The target was a CsbD-like protein from Halanaerobium, or possibly one domain of it.

Target sequence: MDKQQLKSDWDDLKDSVQQKWDELTDQDFSEIKGDKDKLISHIQDKYQQSKEKATQEVNKWLAKFDK

Starting nanobody (VHH): DVQLVESGGGLVQAGGSLRVSCAASGRTRLILGMGWFRQAPGKEREFVAAISLIDDTTYYADSVKGRFTISRDSAKNTVYLQMNSLKPEDTAVYYCAASNLDDPDYYPRPSRYKYWGQGTQVTVSS

Folding the sequences together gives this model.
Amino acid sequence: MDKQQLKSDWDDLKDSVQQKWDELTDQDFSEIKGDKDKLISHIQDKYQQSKEKATQEVNKWLAKFDK
Amino acid sequence: DVQLVESGGGLVQAGGSLRVSCAASGRTRLILGMGWFRQAPGKEREFVAAISLIDDTTYYADSVKGRFTISRDSAKNTVYLQMNSLKPEDTAVYYCAASNLDDPDYYPRPSRYKYWGQGTQVTVSS
């Protein structure tokens, strides 16, 4: 899934996102608005992860939709 | 924005075979798993089989193991349920379902499936 697909599908991915990252609140979801860089930043903050680690987790999750 | 359409249901004698199909359309990139549930009149919807679209791992309810086979055609976003050695107790409406979750524990839980078809009737006569 690329950046434009993530933006267009964001509302339909809420349950997948919050199941994967259960520390992300409804407020986080509303602020991210399908922006990949914002998703990474919110994961860094909630899980105390480096940018590199959070980027790897997001890329791994996005790649599952390219099955 | 995902649509699921079942086909292939019908009437079959006990001991017979039937193949039902589920075609996915729309934003199919959102689908990570597909499965089959069934519901007989007056009963709760029960899990039958599921397949992961990530790695093709399959899951079956104990009541159908060895008789039913789930498979897919990735080129058509279509899932099949081959039903062999059918029994009258297999009579139900069969529903296709699809999930956007990557959690392997979702397979038997109908609440974990976001998208549902309208169902196809399978009737097994004695």
């Amino acid at each position: 899934m690329d950046k434009q697909q993530l933006k267009s599908d964001w509302d339909d991915l809420k349950d997948s996102v919050q199941q994967k990252w259960d520390e992300l609140t409804d407020q986080d979801f509303s602020e991210i608005k399908g922006d990949k860089d914002k998703l990474i930043s919110h994961i860094q903050d909630k899980y105390q992860q480096s940018k590199e680690k959070a980027t790897q987790e997001v890329n791994k999750w996005l790649a599952k939709f390219d099955k | 924005d995902v649509q699921l359409v079942e086909s292939g249901g019908g009437l079959v004698q006990a001991g017979g075979s039937l193949r039902v199909s589920c075609a996915a359309s729309g934003r199919t990139r959102l689908i990570l798993g597909m499965g089959w549930f069934r519901q007989a009149p007056g009963k709760e919807r029960e899990f039958v089989a599921a397949i992961s679209l990530i790695d093709d791992t399959t899951y079956y309810a104990d009541s159908v193991k060895g008789r039913f086979t789930i498979s897919r055609d990735s080129a058509k976003n279509t899932v099949y349920l081959q039903m062999n050695s059918l029994k009258p107790e297999d009579t139900a409406v069969y529903y296709c379902a699809a999930s956007n979750l990557d959690d392997p524990d979702y397979y038997p839980r109908p609440s974990r499936y976001k998208y549902w078809g309208q169902g196809t009737q399978v009737t097994v006569s004695s």

The site was mostly helical. One stretch of the target presented acidic D9, D12 and D15 alongside L13, S16, Q19 and K20, while its C-terminal end offered aromatic W61 and F65 and basic K64 and K67. Numbering is sequential along each chain and follows no antibody scheme. All structures and binding verdicts here came from computation rather than experiment. Each round altered the template, the best design up to that point.

## Round 1: positions 103 and 114

D103→E and K114→Q, both in CDR3, were predicted to strengthen binding and entered the template. The aspartate had only grazed target Q19, whereas the longer glutamate lay against it and formed a hydrogen bond. Q114 replaced a salt bridge to target D15 with a hydrogen bond and close packing. Either change could have supplied the gain.

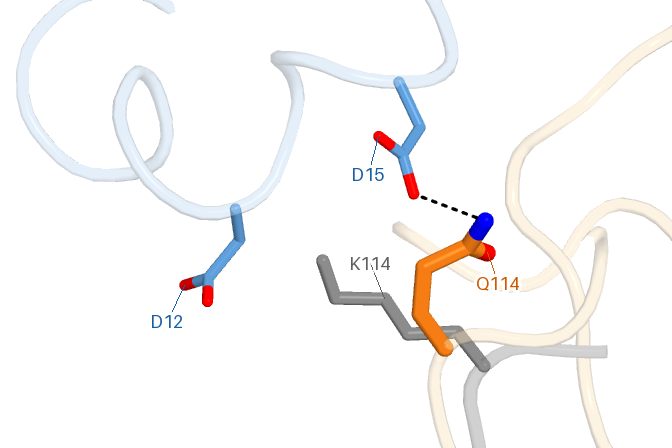
K114→Q near target D12 and D15, with the old side chain gray, the new one orange and target residues blue, as in all close-ups. These views use one predicted model apiece and draw its polar contacts as dashes; a bond that most other predictions lack is treated as absent in the text.

## Round 2: positions 30 and 108

L30→I in CDR1 and P108→D in CDR3 were computed to be favorable and were carried forward. Isoleucine kept leucine's contacts with target D9, D12 and L13, and neither residue at 108 engaged the target steadily. Binder D1 and R27 gained hydrogen bonds to target D12 and S8, respectively, while T28 lost its bond to target K67, suggesting that CDR1 had resettled.

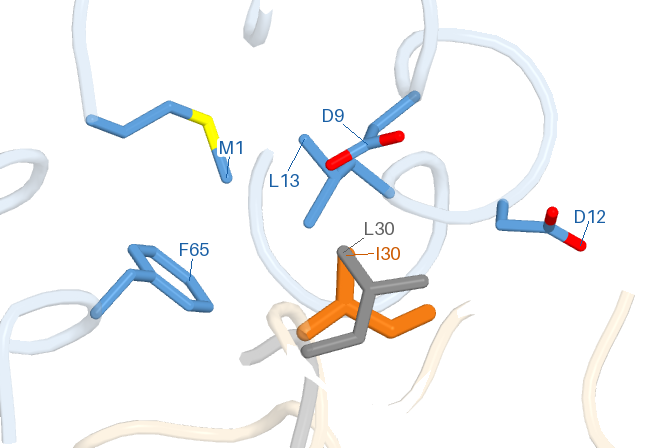
L30→I beside target D9, D12, L13 and F65.

## Round 3: positions 29 and 32

With R29→Y and L32→F in CDR1, the design underperformed greatly in silico. In the template, R29 formed a salt bridge with target D9, and L32 nestled against target K64, F65 and K67. The variant could not be placed reliably, so lost charge pairing and aromatic crowding were only possible explanations.

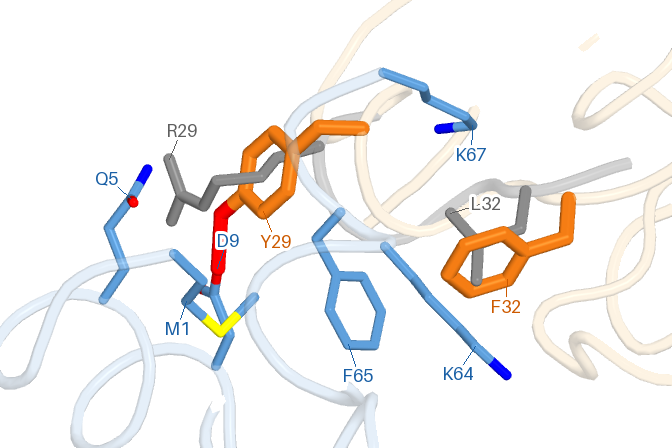
R29→Y and L32→F with target Q5, D9, K64, F65 and K67.

## Round 4: positions 32 and 101

L32→V and L101→D were expected to give a much weaker binder. L101 in CDR3 had rested along target D15, S16 and Q19. No dependable complex emerged, but an aspartate there may have been repelled by target D15, and the shorter valine may have fallen short of target F65.

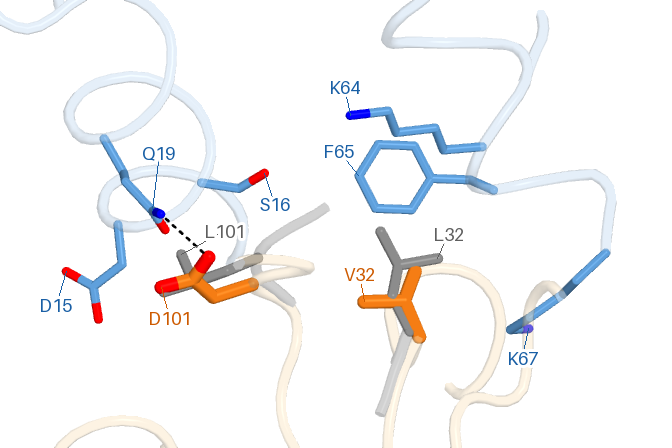
L32→V and L101→D with target D15, S16, Q19 and F65.

## Round 5: positions 32 and 53

Pairing L32→Q with L53→F in CDR2 was computed to be highly unfavorable. Both leucines had leaned on target K67, and lysine's long hydrocarbon stem makes a reasonable nonpolar partner. Added polarity or bulk may have spoiled that fit, although the variant's binding mode remained uncertain.

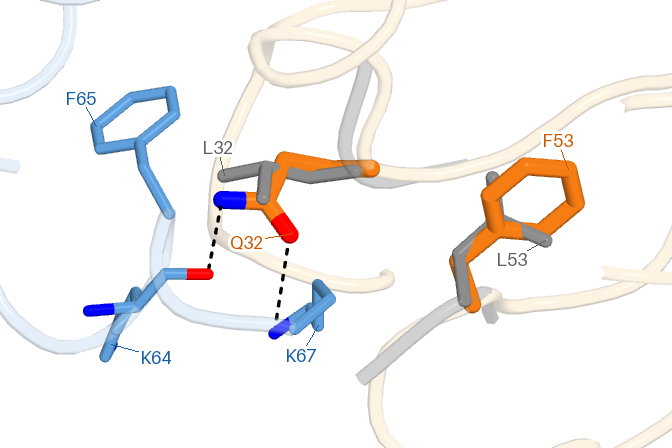
L32→Q and L53→F near target K64, F65 and K67.

## Round 6: positions 54 and 103

I54→K and E103→K were predicted to weaken binding greatly. I54 in CDR2 had pressed against target K64, which the lysine merely brushed, and binder L32 lost contact with target K64 and K67. Repulsion from these lysines was a plausible cause. K103 reached target Q19, whereas E103 had no stable contact in this template, but that did not compensate.

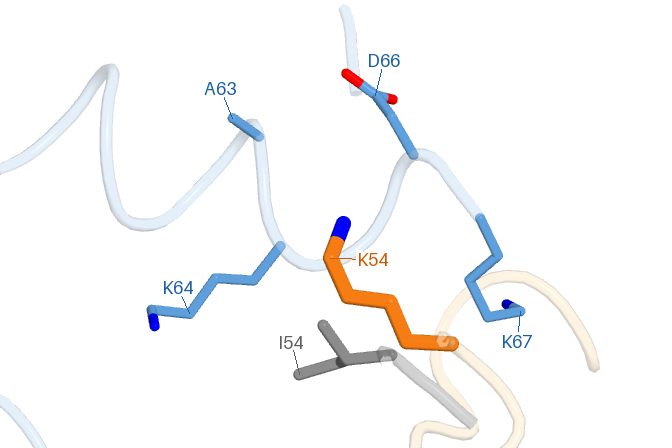
I54→K near target A63, K64, D66 and K67.

## Round 7: positions 27 and 100

The variant carrying R27→Y and N100→I underperformed by a wide margin in silico. Tyrosine hydrogen-bonded to target D9 but could not reproduce arginine's salt bridges to target D9 and D12. Isoleucine contacted target D15 and Q19 in place of asparagine's hydrogen bonds to target D12 and S16. The new packing seemed a poor exchange for those polar anchors.

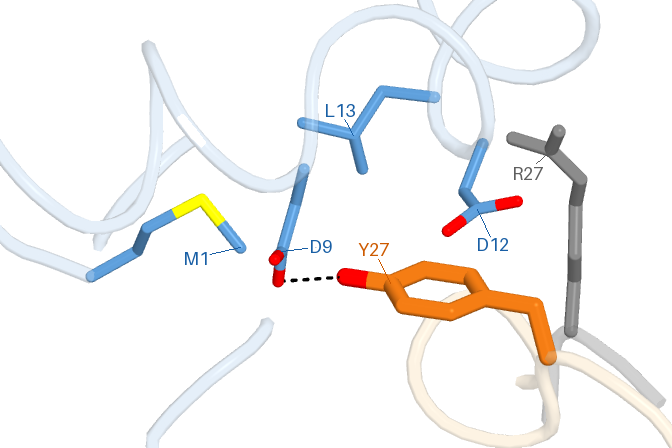
R27→Y near target D9, D12 and L13, with the old binder superimposed on the new pose.

## Round 8: positions 102 and 114

D102→G and Q114→K were computed to be unfavorable. D102 had formed salt bridges with target K20 and K64 and lain against target W61; glycine, lacking a side chain, kept little contact. K114 regained its bridge to target D15, and E103 found one to target K64, but these apparently did not cover the loss.

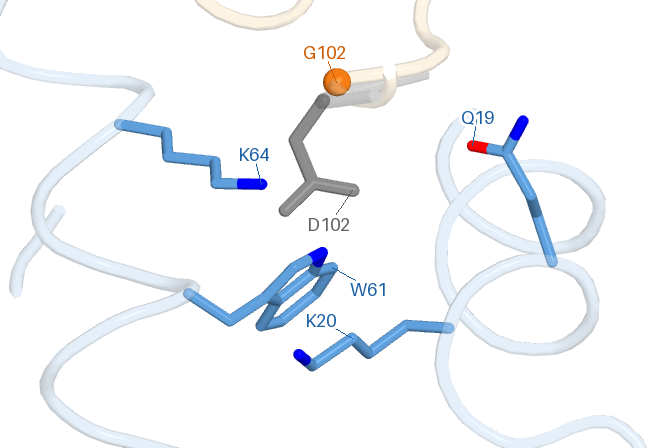
D102→G amid target Q19, K20, W61 and K64.

## Round 9: positions 32 and 115

L32→Y with Y115→L was expected to yield a far weaker binder. Leucine at 115 in CDR3 could not supply the tyrosine's hydrogen bond to target D12, and a ring at 32 may have been too large beside target F65. With no trustworthy model of the complex, neither idea could be checked.

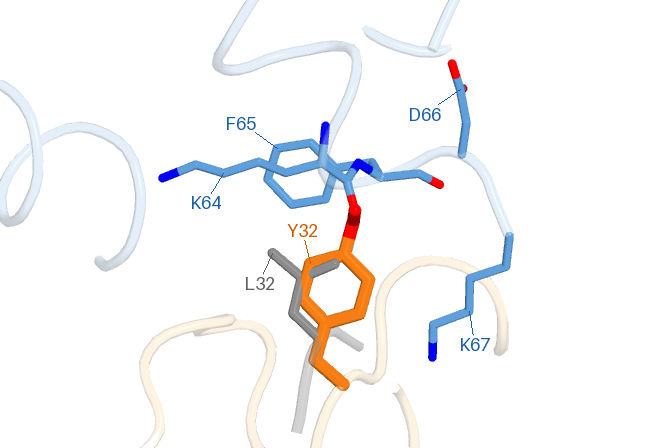
L32→Y beside target K64, F65, D66 and K67.

## Round 10: positions 29 and 100

R29→T and N100→V were predicted to weaken binding. Threonine kept the backbone hydrogen bond to target K67 and bonded to target Q5, but gave up the salt bridge to target D9. Valine preserved the contacts with target S16 while losing the bond to the target D12 backbone. This round alone could not apportion the cost.

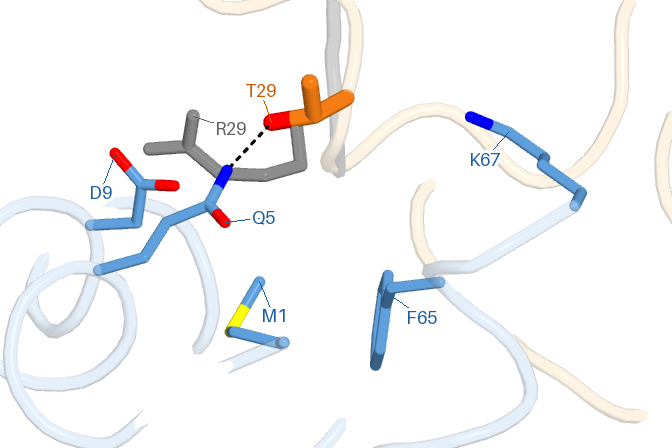
R29→T with target M1, Q5, D9 and K67.

## Round 11: positions 100 and 103

Together, N100→L and E103→A were computed to be strongly unfavorable. Leucine retained only the backbone hydrogen bond to target S16, and position 103 stayed disengaged. Neighboring L101 lost contact with target S16, and D102 lost its bridge to target K20, so the changes may have displaced this part of CDR3.

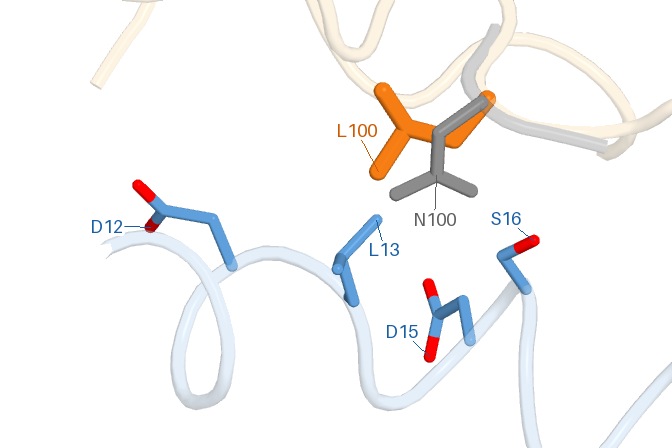
N100→L beside target D12, L13, D15 and S16.

## Round 12: positions 29 and 115

R29→Y combined with Y115→W underperformed severely in silico. Y29 still met target M1 and Q5, but held target D9 by a hydrogen bond instead of a salt bridge. W115 only skimmed target D12, to which Y115 had bonded, and binder R27 lost its bridge to that aspartate. Poorer pairing with the acidic stretch was the likely cause.

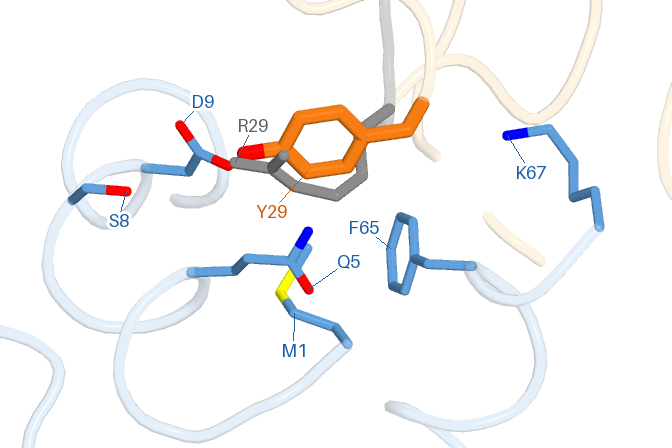
R29→Y near target M1, Q5, S8 and D9.

## Round 13: positions 53 and 101

L53→V and L101→P were predicted to weaken binding sharply. No credible arrangement was obtained to show why. Proline may have bent CDR3 while removing leucine's cover of target D15, S16 and Q19, and valine offered less reach toward target K67.

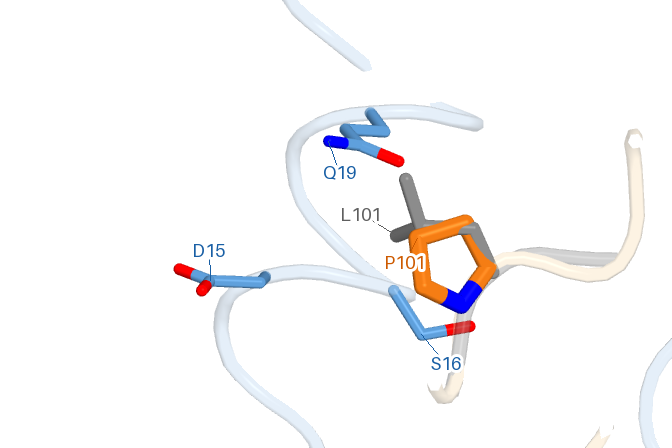
L101→P with target D15, S16 and Q19.

## Round 14: positions 53 and 102

The design with L53→D and D102→Q was expected to be a weaker binder. D53 still touched target K67 but formed no salt bridge. Q102 bonded to the backbone of target W61 and surrendered the bridges to target K20 and K64. CDR1 also seemed to loosen, as R29 lost its bond to target K67 and L32 its contact with target K64.

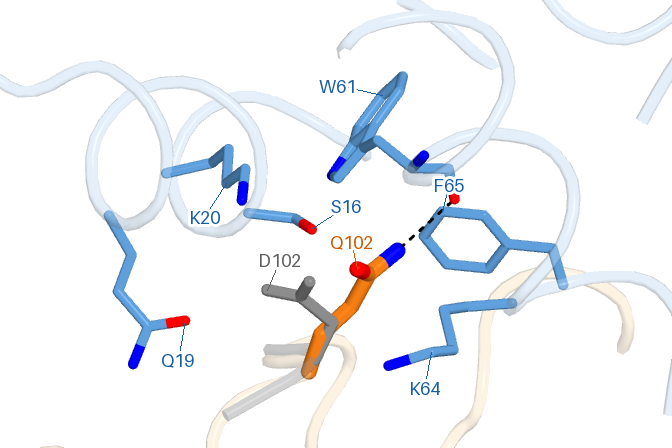
D102→Q amid target K20, W61, K64 and F65.

## Round 15: positions 30 and 114

I30→L and Q114→K, both returns to starting residues, were computed to be unfavorable. Leucine touched the same target residues, and lysine restored the bridge to target D15, so local contacts explained little. Binder D1 and R27 lost hydrogen bonds to target D12 and S8 that had appeared in round 2, hinting that isoleucine helped position its surroundings.

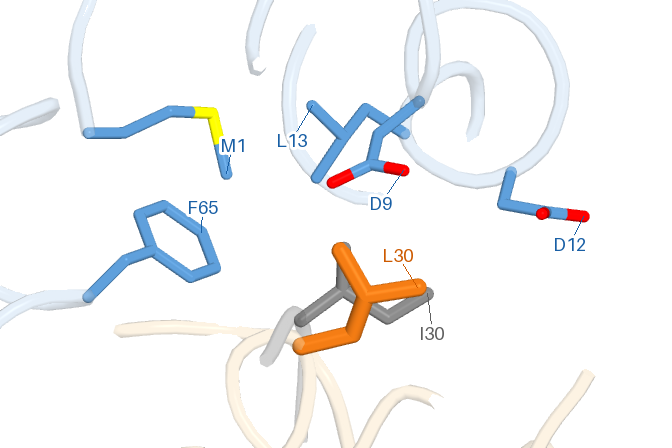
I30→L beside target D9, D12, L13 and F65.

## Round 16: positions 100 and 102

N100→V with D102→T outperformed the template in silico, and both changes were kept. Valine again held target S16 without the bond to target D12. Threonine gave up aspartate's salt bridges but stayed against target W61 and K64, adding contact with target F65 and a backbone hydrogen bond to target Q19. Binder E103 also bonded to Q19 and took over the bridge to target K20.

A charge at 102 therefore appeared dispensable in this setting. Valine's presence here also pointed toward R29→T as the liability in round 10, although neither was tested alone.

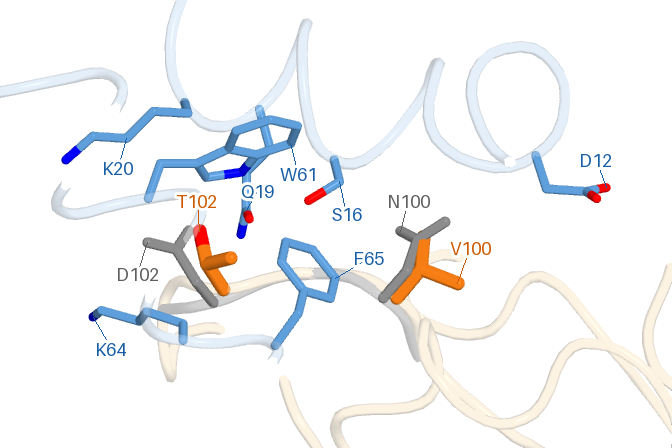
D102→T and N100→V with target S16, Q19, K20, W61, K64 and F65.

## What the predictions favored

The round 16 design was the best overall. It carried L30→I, N100→V, D102→T, D103→E, P108→D and K114→Q, had a confidently modelled interface, and was expected to be a far stronger binder than the starting nanobody.

Final sequence: DVQLVESGGGLVQAGGSLRVSCAASGRTRIILGMGWFRQAPGKEREFVAAISLIDDTTYYADSVKGRFTISRDSAKNTVYLQMNSLKPEDTAVYYCAASVLTEPDYYDRPSRYQYWGQGTQVTVSS

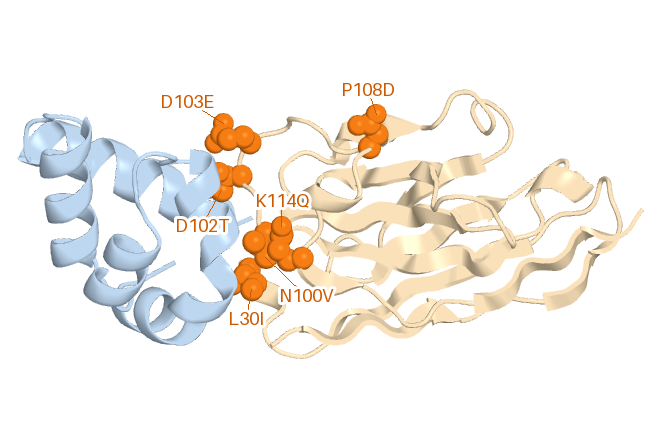
The whole final complex, with the target pale blue, the binder pale orange and side chains that differ from the start as orange spheres.

Against the target's acidic stretch, the predictions favored arginines at binder positions 27 and 29, isoleucine at 30, and hydrogen-bonding Q114 and Y115. Against its C-terminal lysines and F65, they favored aliphatic L32, L53 and I54. In CDR3, the preferred combination was compact V100 over target S16, nonpolar L101 along the helix, T102 against the target's aromatic rings, and acidic E103 near target K20. Binder D108 had no evident interface role.

The choices to avoid were removing either arginine, placing lysine at 54, using leucine or isoleucine at 100, putting aspartate or proline at 101, and stripping the side chain from 102. Every variant that replaced L32, L53 or Y115 also underperformed in silico. Because changes always came in pairs, these preferences were inferences from combinations, best supported where a position was varied repeatedly, as at 32.